# A nanobody against a Lactobacillaceae metal-sulfur cluster enzyme

A phenylalanine sits just after a proline in a helix near the C-terminus of the target, a metal-sulfur cluster biosynthetic enzyme from Lactobacillaceae. Together the two rings offer a binder a compact piece of nonpolar surface. The structures described here came from computation, and so did every effect on binding; nothing was measured.

Target sequence: MDESQHNRIMAVLTTVIDPELRLDVVNLGFINQVTFDQSGLLVIKLDSATMGCPISAIIEALVKEALAVLPEVVSVRVEHVWQPQWAINHMSPFARMSLGLY

The binder was a 113-residue nanobody, starting as: QVQLVESGGGLVQPGRSLRLSCAASGYSISYFPAAWYRQAPGKQRELVASIDGNGNSLYADSVKGRFTISRDNGKNTVYLQMNSLKPEDTAVYYCNVWPDEYWGQGTQVTVSS

This is the structural model for those sequences.
């Protein structure tokens, strides 16, 4: 995956808002890994604050919906990961500042 | 591979302005959150300003109204415009680009008469 593809994918992911925290998934540190292969399969490893919670399924659905705008993407798979366990230090400085957690 | 290079620091008199630059190489900073931190001698490093991937910005109370963080994705660069500088702003200023762990060497800002 080249830098241009990575940037387009990340730009789309910044539009995906966690409904409880009202911050995007990139700021929240929920995006563990992004891989995109020659067949057009995009795999998102999602590491959220709540393992197995219904909010994780909501975030997954929103991620898939948002990435559908990319014409080069044939399919999107979201994999939920729990290692390393999500922690506040996964948040961006902006997210921590926005939530008063600096 | 990833390098962040801060520049634009210097010695200035109170009330003057400086513009800090943070140029990134080996990594595109487009749509990623970025921040400026500072560390004065004997103090903990503190978050000064932050900008998210959509261009929204937040500031520490001590600099609000005087400092402006911005970015130019075409130049792969983050800026900090520092106006109305005070002696209290004397510190080494560091930029950081998310995902965290990418830090520059820092640029010294000294404000004194």
């Amino acid at each position: 995956m080249d830098e241009s593809q990575h940037n387009r994918i990340m730009a789309v992911l910044t539009t995906v808002i966690d409904p409880e925290l009202r911050l995007d998934v990139v700021n929240l540190g929920f995006i563990n890994q992004v891989t995109f292969d020659q067949s057009g399969l995009l795999v998102i490893k999602l590491d959220s604050a709540t393992m197995g919670c219904p909010i994780s399924a909501i975030i997954e659905a929103l991620v898939k919906e948002a990435l559908a705008v990319l014409p080069e993407v044939v399919s999107v798979r979201v994999e939920h990961v729990w290692q390393p366990q999500w922690a506040i230090n996964h948040m961006s400085p902006f997210a921590r500042m926005s939530l008063g957690l600096y | 591979q990833v390098q962040l290079v801060e520049s634009g620091g210097g010695l200035v008199q109170p009330g003057r302005s400086l513009r800090l630059s943070c140029a990134a190489s080996g990594y595109s900073i487009s749509y990623f959150p970025a921040a400026w931190y500072r560390q004065a001698p004997g103090k903990q490093r503190e978050l000064v300003a932050s900008i998210d991937g959509n261009g929204n910005s937040l500031y520490a109370d001590s600099v609000k109204g005087r400092f402006t963080i911005s970015r130019d994705n075409g130049k792969n660069t983050v800026y900090l415009q520092m106006n109305s500088l005070k002696p209290e702003d004397t510190a080494v200023y560091y930029c950081n680009v998310w995902p965290d762990e990418y830090w520059g060497q820092g640029t010294q800002v000294t404000v004194s008469s």

Residues are numbered sequentially along each chain, without an antibody numbering scheme. Each trial was built on the best design so far and compared with it. The starting nanobody could not be placed on the target with confidence, so none of its residues had dependable contacts.

## CDR2 and neighbouring CDR1 positions

Trial 1 changed binder Leu58 to Phe in CDR2. The ranking was essentially unchanged, and the replacement was not kept. Exchanging an aliphatic side chain for an aromatic ring left the binding orientation unresolved.

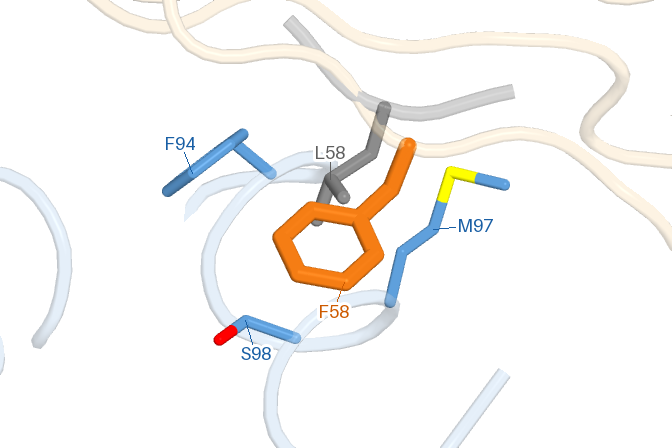
Binder Leu58 to Phe, with the old side chain gray, the new one orange, and target Phe94, Met97 and Ser98 blue. These views use one predicted model apiece and draw its polar contacts as dashes; the text follows the consensus of the predictions, so the two can differ.

Trial 2 replaced binder Ser50, also in CDR2, with Asp. This was predicted to destabilize the complex. A carboxylate is costly to bury without a partner, but with the placement still uncertain, that explanation was only a possibility.

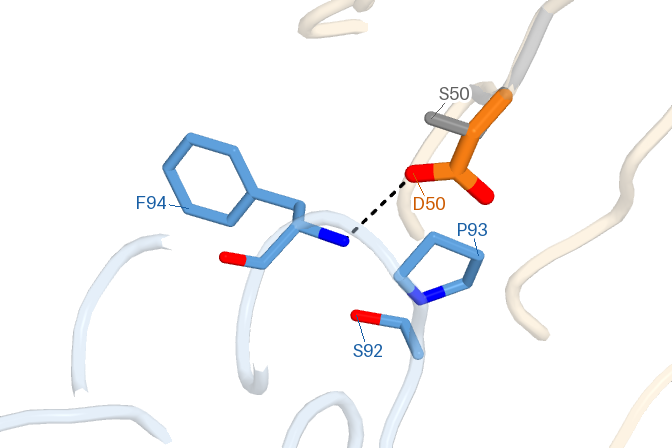
Binder Ser50 to Asp near target Ser92, Pro93 and Phe94, with the old binder laid onto the new pose.

In trial 3, binder Asp52 to Phe exchanged a short acidic CDR2 side chain for a large nonpolar one. The variant ranked lower. It had no reliable orientation from which to read a cause.

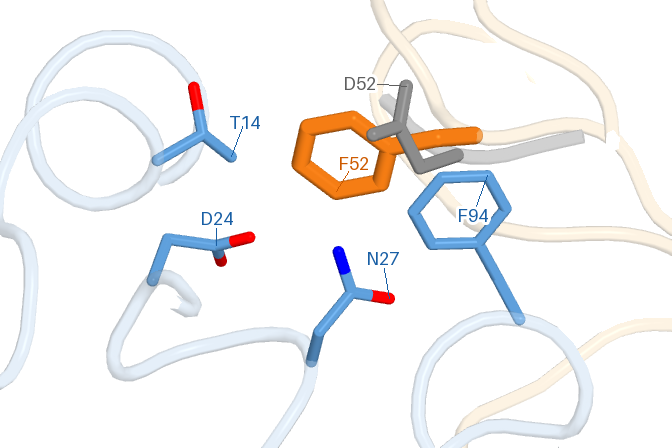
Binder Asp52 to Phe, with target Thr14, Asp24, Asn27 and Phe94.

Trial 4 combined three binder replacements: Ser28 to Lys in CDR1, and Asp52 to Glu and Leu58 to Ile in CDR2. The result was a predicted loss. Glu preserved the charge at position 52 and Ile the hydrophobicity at 58, but no dependable interface emerged, and the effects could not be separated.

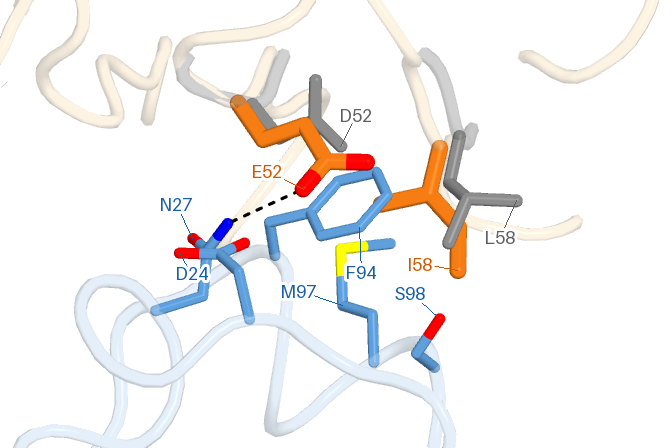
Binder Leu58 to Ile and Asp52 to Glu, with target Asp24, Asn27, Phe94, Met97 and Ser98.

Trial 5 took binder Leu58 to Trp, the largest aromatic side chain. It was inferior by the score and remained loosely placed. Since Phe had been tolerated, the extra bulk of the indole may have been the difficulty.

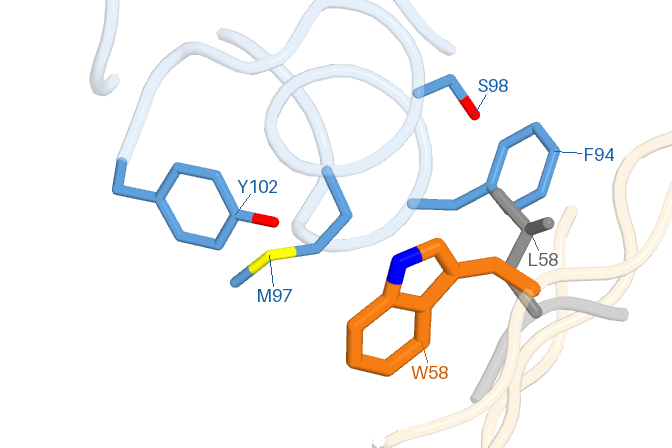
Binder Leu58 to Trp, with target Phe94, Met97, Ser98 and Tyr102.

Binder Asp52 to Met, in trial 6, introduced a flexible, uncharged chain. This was predicted to diminish binding, again without a settled orientation. Every variant lengthening this side chain had so far lost ground, which hinted at a preference for something short.

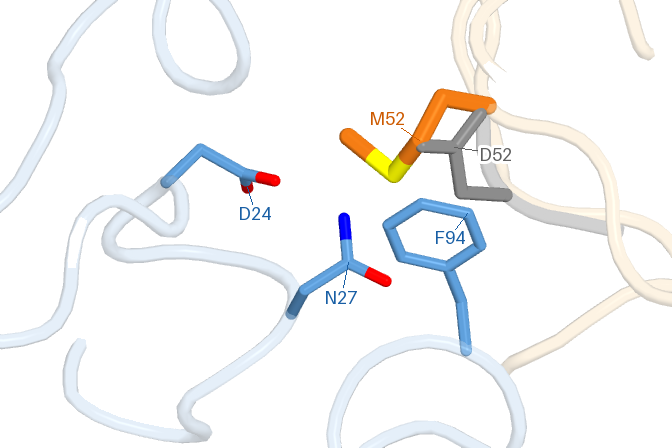
Binder Asp52 to Met, with target Asp24, Asn27 and Phe94.

Trial 7 changed binder Ala35 to Lys at the end of CDR1. The design ranked lower. A long, charged chain may have been hard to accommodate in place of a methyl group, though there were no trustworthy contacts to check this against.

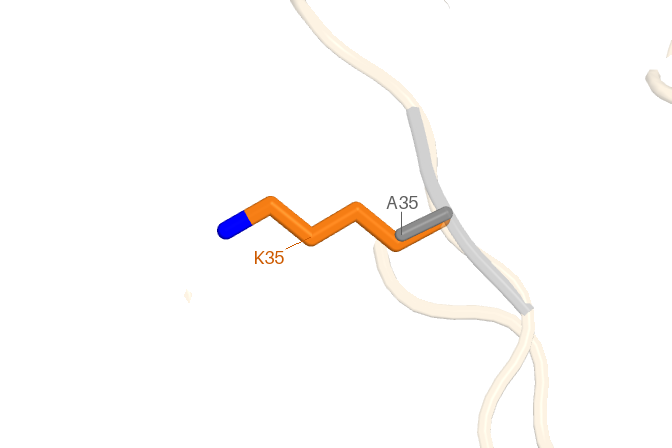
Binder Ala35 to Lys, with the old binder laid onto the new pose and no target residue close enough to draw.

Trial 8 changed binder Leu58 to Arg. There was no appreciable predicted gain or loss, and Leu stayed. That both Arg and Phe were tolerated suggested that this position mattered little while the nanobody lacked a defined orientation.

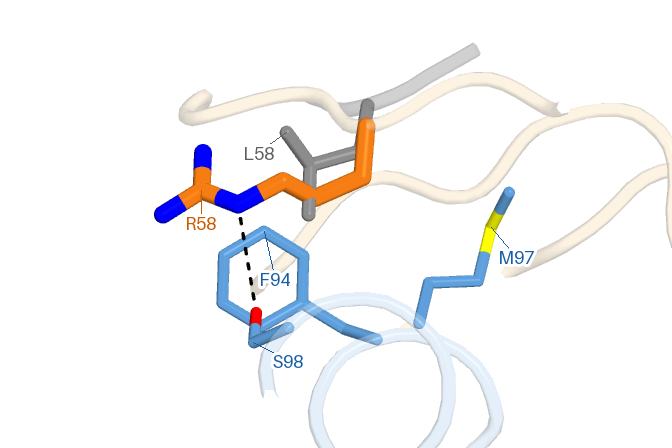
Binder Leu58 to Arg, with target Phe94, Met97 and Ser98.

## CDR1 and CDR3 together

Trial 9 made binder Ser28 to Lys and Pro33 to Asn in CDR1, along with Trp98 to Asn in CDR3. The combination was predicted to destabilize the complex, and the placement stayed uncertain. It removed both a backbone restraint and a large aromatic surface, but no single replacement could be blamed.

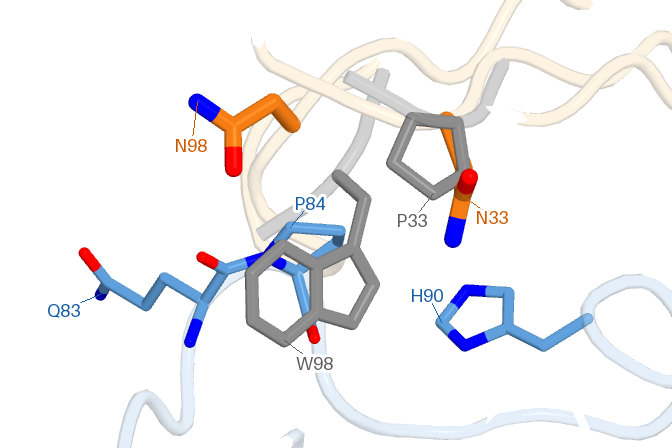
Binder Trp98 to Asn and Pro33 to Asn, with target Gln83, Pro84 and His90 and the old binder laid onto the new pose.

Trial 10, still working from the starting sequence, made binder Tyr27 to Thr in CDR1, and Pro99 to Ser and Glu101 to Lys in CDR3. This was a predicted gain, and all three were carried forward.

The nanobody now had a definite placement. Its Ser99 hydrogen-bonded to the backbone of target His90, Met91 and Ser92, where a helix gives way to a short loop. Binder Thr27 and Lys101 made no consistent target contacts. Serine has a hydroxyl and a backbone NH, both of which proline lacks, so it plausibly helped to fix CDR3 against the target's main chain. The credit nevertheless belonged to the three replacements as a group.

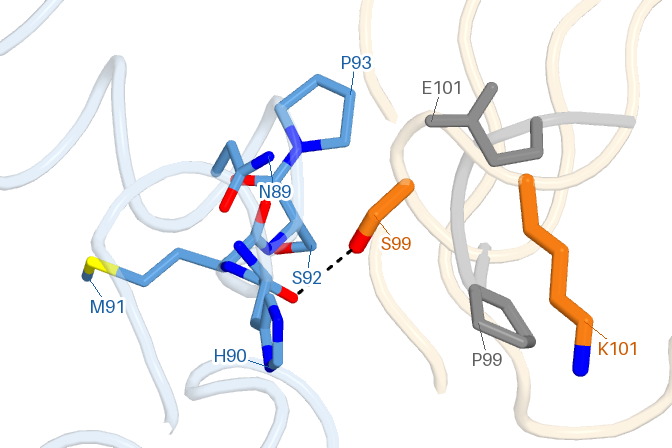
Binder Pro99 to Ser and Glu101 to Lys, with target Asn89 through Pro93 and the old binder laid onto the new pose.

## The edges of CDR2 and CDR1

Trial 11 changed binder Ser57 to Thr in CDR2, where the serine only grazed target Phe94. The replacement was predicted to boost binding greatly and joined the best design so far.

Thr57 itself had no persistent contact with the target, but the interface changed around it. Binder Leu58 now packed against target Pro93, and binder Trp98 lay against target Ile31 and hydrogen-bonded to its backbone. Three packing contacts disappeared: binder Ser28 with target Glu3, binder Ala35 with target Pro93, and binder Leu47 with target Met97. These exchanges did not readily explain so large a gain. Threonine's branched side chain favors an extended backbone, so it may have acted indirectly by steadying CDR2.

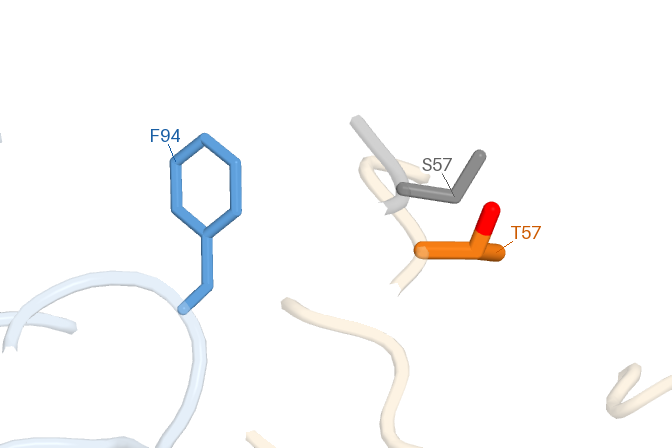
Binder Ser57 to Thr beside target Phe94.

Trial 12 replaced binder Phe32 with Leu in CDR1. The phenyl ring had rested against His6 and Met10 on the target's first helix. The variant was superior by the score and became the best design so far.

Leu32 only brushed target Met10, but binder Trp98 now packed against that methionine. Binder Ser28 regained target Glu3, and framework Tyr37 formed a hydrogen bond to target Arg96. Two hydrogen bonds were lost, from binder Trp98 to the target Ile31 backbone and from binder Asp100 to target Asn89. The smaller side chain probably let its neighbours settle more favorably, at the expense of its own contacts.

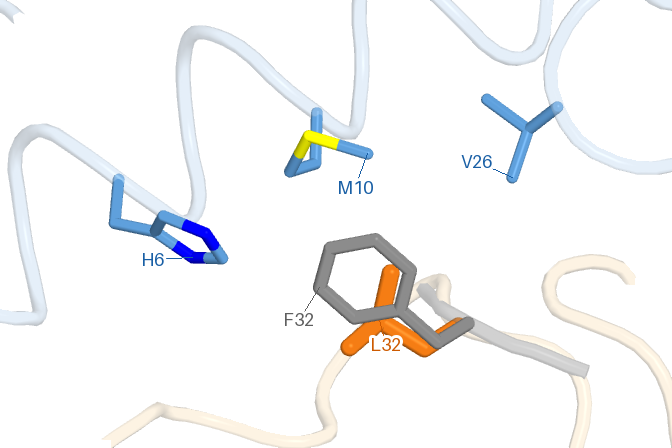
Binder Phe32 to Leu, with target His6, Met10 and Val26.

Trial 13 made binder Asn56 to Asp, at a CDR2 position that packed against target Phe94. The design ranked lower, so Asn was retained.

Asp56 still touched the ring. Binder Ala35 and Tyr37 gained packing with target Pro93, and binder Leu47 with target Met97, while binder Ser99 lost its packing with target His90. Asn and Asp have nearly the same shape, so charge was the likely problem: a nonpolar ring offers a carboxylate little in return for displaced water.

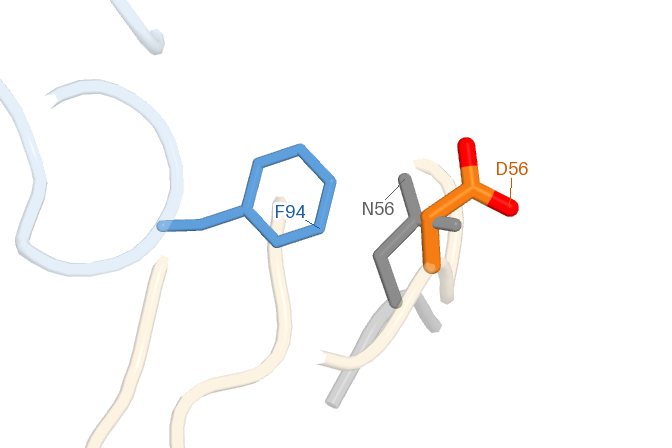
Binder Asn56 to Asp beside target Phe94.

In trial 14, binder Pro33 to Gly removed a CDR1 ring that had packed against target Ser92. The predicted loss was large.

The nanobody shifted on the target, and Gly33 made only glancing contact with target Ser92 and Pro93. Binder Ala35, Leu47 and Ser50 picked up target Pro93, Met97 and Phe94, respectively. However, binder Ser28 lost both its packing with target Glu3 and its hydrogen bond to target Asn7, and binder Tyr31 lost target Thr14. Proline restricts the backbone whereas glycine frees it, so Pro33 probably helped hold CDR1 along the target's first helix.

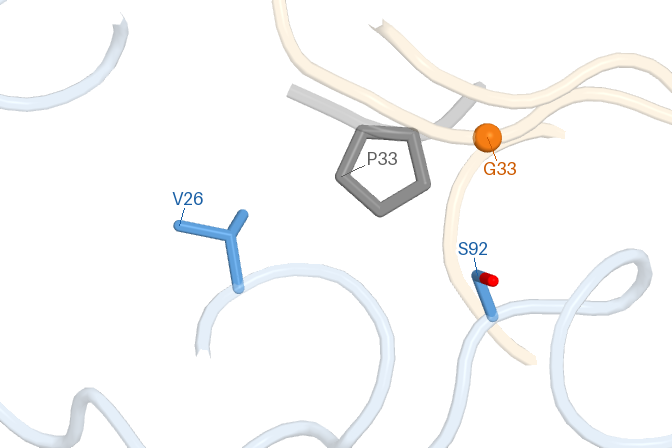
Binder Pro33 to Gly, with target Val26 and Ser92.

## Binder position 52 and the surrounding loops

Trial 15 combined binder Ser30 to Val, Asp52 to Ser and Leu58 to Ile. Ser30 had lightly touched target Asn7 and Met10. Asp52 had hydrogen-bonded to target Asn27 and packed against both it and Phe94, while Leu58 had covered target Pro93 and Met97. The combination was predicted to diminish binding and was dropped.

Val30 packed against target Asn7, and Ile58 kept target Met97 while trading Pro93 for Phe94. Ser52 retained target Phe94 but no longer reached Asn27. Binder Lys101 also lost a hydrogen bond, present in the best design so far, to the backbone of target Asn32. The missing hydrogen bonds were a plausible cause, though none of the replacements was tested alone.

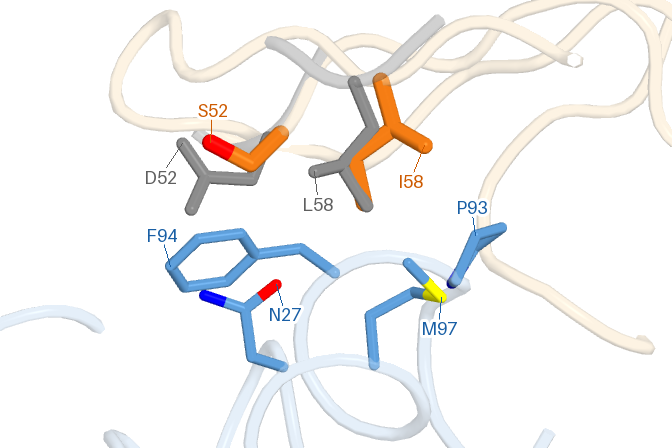
Binder Leu58 to Ile and Asp52 to Ser, with target Asn27, Pro93, Phe94 and Met97.

Trial 16 changed only binder Asp52 to Tyr, at that same contact with target Asn27 and Phe94. This was predicted to destabilize the complex severely.

The nanobody could no longer be placed reliably. Tyrosine probably crowded the site and could not reproduce the short carboxylate's hydrogen bond. That reading also fitted the earlier losses with Phe, Met and the Glu-containing variant, all of which had longer side chains here.

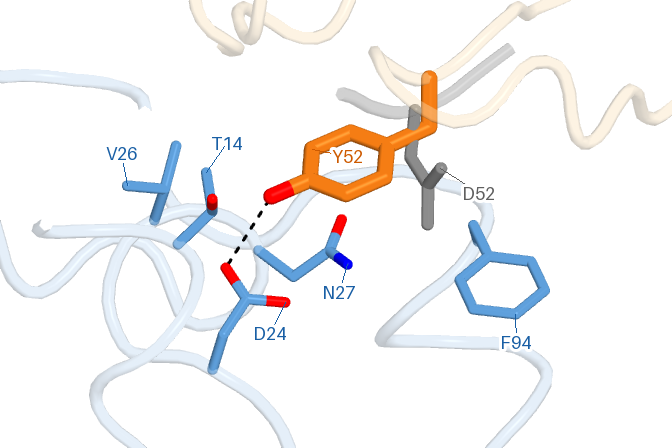
Binder Asp52 to Tyr, with target Thr14, Asp24, Val26, Asn27 and Phe94.

Trial 17 joined binder Asp52 to Tyr with Tyr31 to Gly and Ser99 to Thr. Tyr31 had lain across target Asn7, Met10, Ala11 and Thr14. Ser99 had packed against target His90 and bonded to the backbone from His90 to Ser92, while Asp52 had met target Asn27 and Phe94. The variant ranked far lower.

Again no dependable orientation remained. Removing the Tyr31 ring would be expected to cost packing, but Tyr52 alone had already caused such a collapse, so the effects of Gly31 and Thr99 stayed unknown.

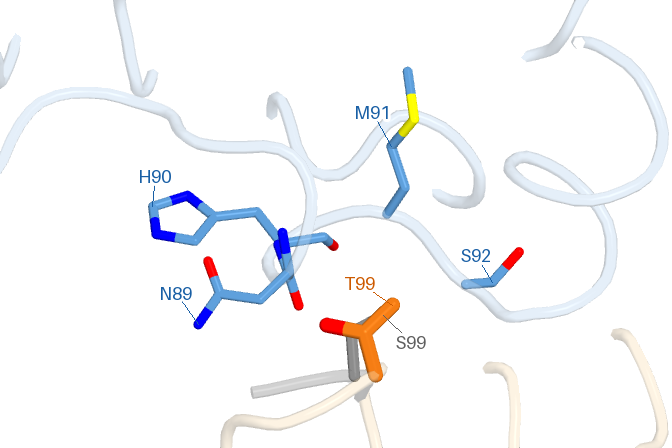
Binder Ser99 to Thr, with target Asn89 through Ser92 and the variant laid onto the earlier design's pose.

Trial 18 changed binder Thr27 to Asn in CDR1, where threonine made only a faint contact with target His6. The result was inferior by the score.

Asn27 of the binder had no consistent target contact, while binder Pro33 gained packing with target Val26. These small changes did not explain the loss, which may have reflected a change in loop shape.

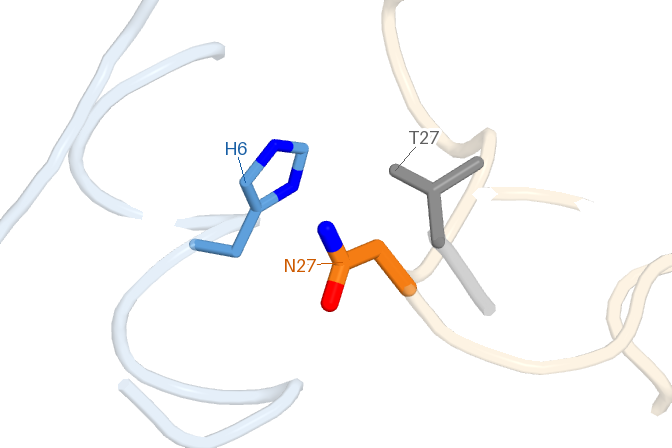
Binder Thr27 to Asn near target His6.

## What the target favors

The best design overall came from trial 12. It carried Tyr27 to Thr, Phe32 to Leu, Ser57 to Thr, Pro99 to Ser and Glu101 to Lys, ranked far higher than the start, and had a confidently predicted interface.

Final sequence: QVQLVESGGGLVQPGRSLRLSCAASGTSISYLPAAWYRQAPGKQRELVASIDGNGNTLYADSVKGRFTISRDNGKNTVYLQMNSLKPEDTAVYYCNVWSDKYWGQGTQVTVSS

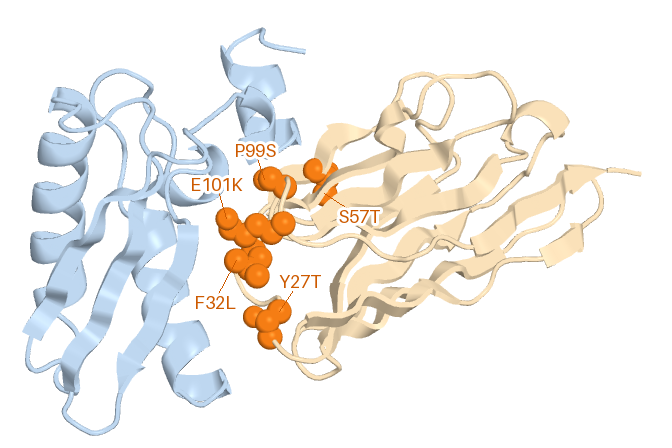
The whole final complex, with the target pale blue, the binder pale orange, and side chains that differ from the start as orange spheres.

The predictions favored a short hydrogen-bond acceptor at binder position 52, with Asp meeting target Asn27. Around target Pro93, Phe94 and Met97 they favored largely neutral packing, supplied by binder Leu47, Ser50, Asn56 and Leu58, with binder Tyr37 bonding to the nearby target Arg96.

Along the target's first helix, the favored design used a small polar Ser28 against Glu3 and Asn7, and a broad aromatic Tyr31 across Asn7 to Thr14. It paired these with a modest hydrophobic Leu32 and a rigid Pro33. In CDR3, binder Trp98 covered target Met10 and Ile31, and the small hydroxyl-bearing Ser99 bonded to the target backbone from His90 to Ser92. Binder Asp100 engaged target Asn89 and His90, and binder Lys101 reached target Asn32. Many of these roles rested on modelled contacts, without an isolated replacement to test them.

The predictions also preferred Thr over Ser at binder position 57 and over Asn at 27, despite little direct contact at either. They argued against bulk at binder position 52, a negative charge at 56, and glycine in place of Pro33.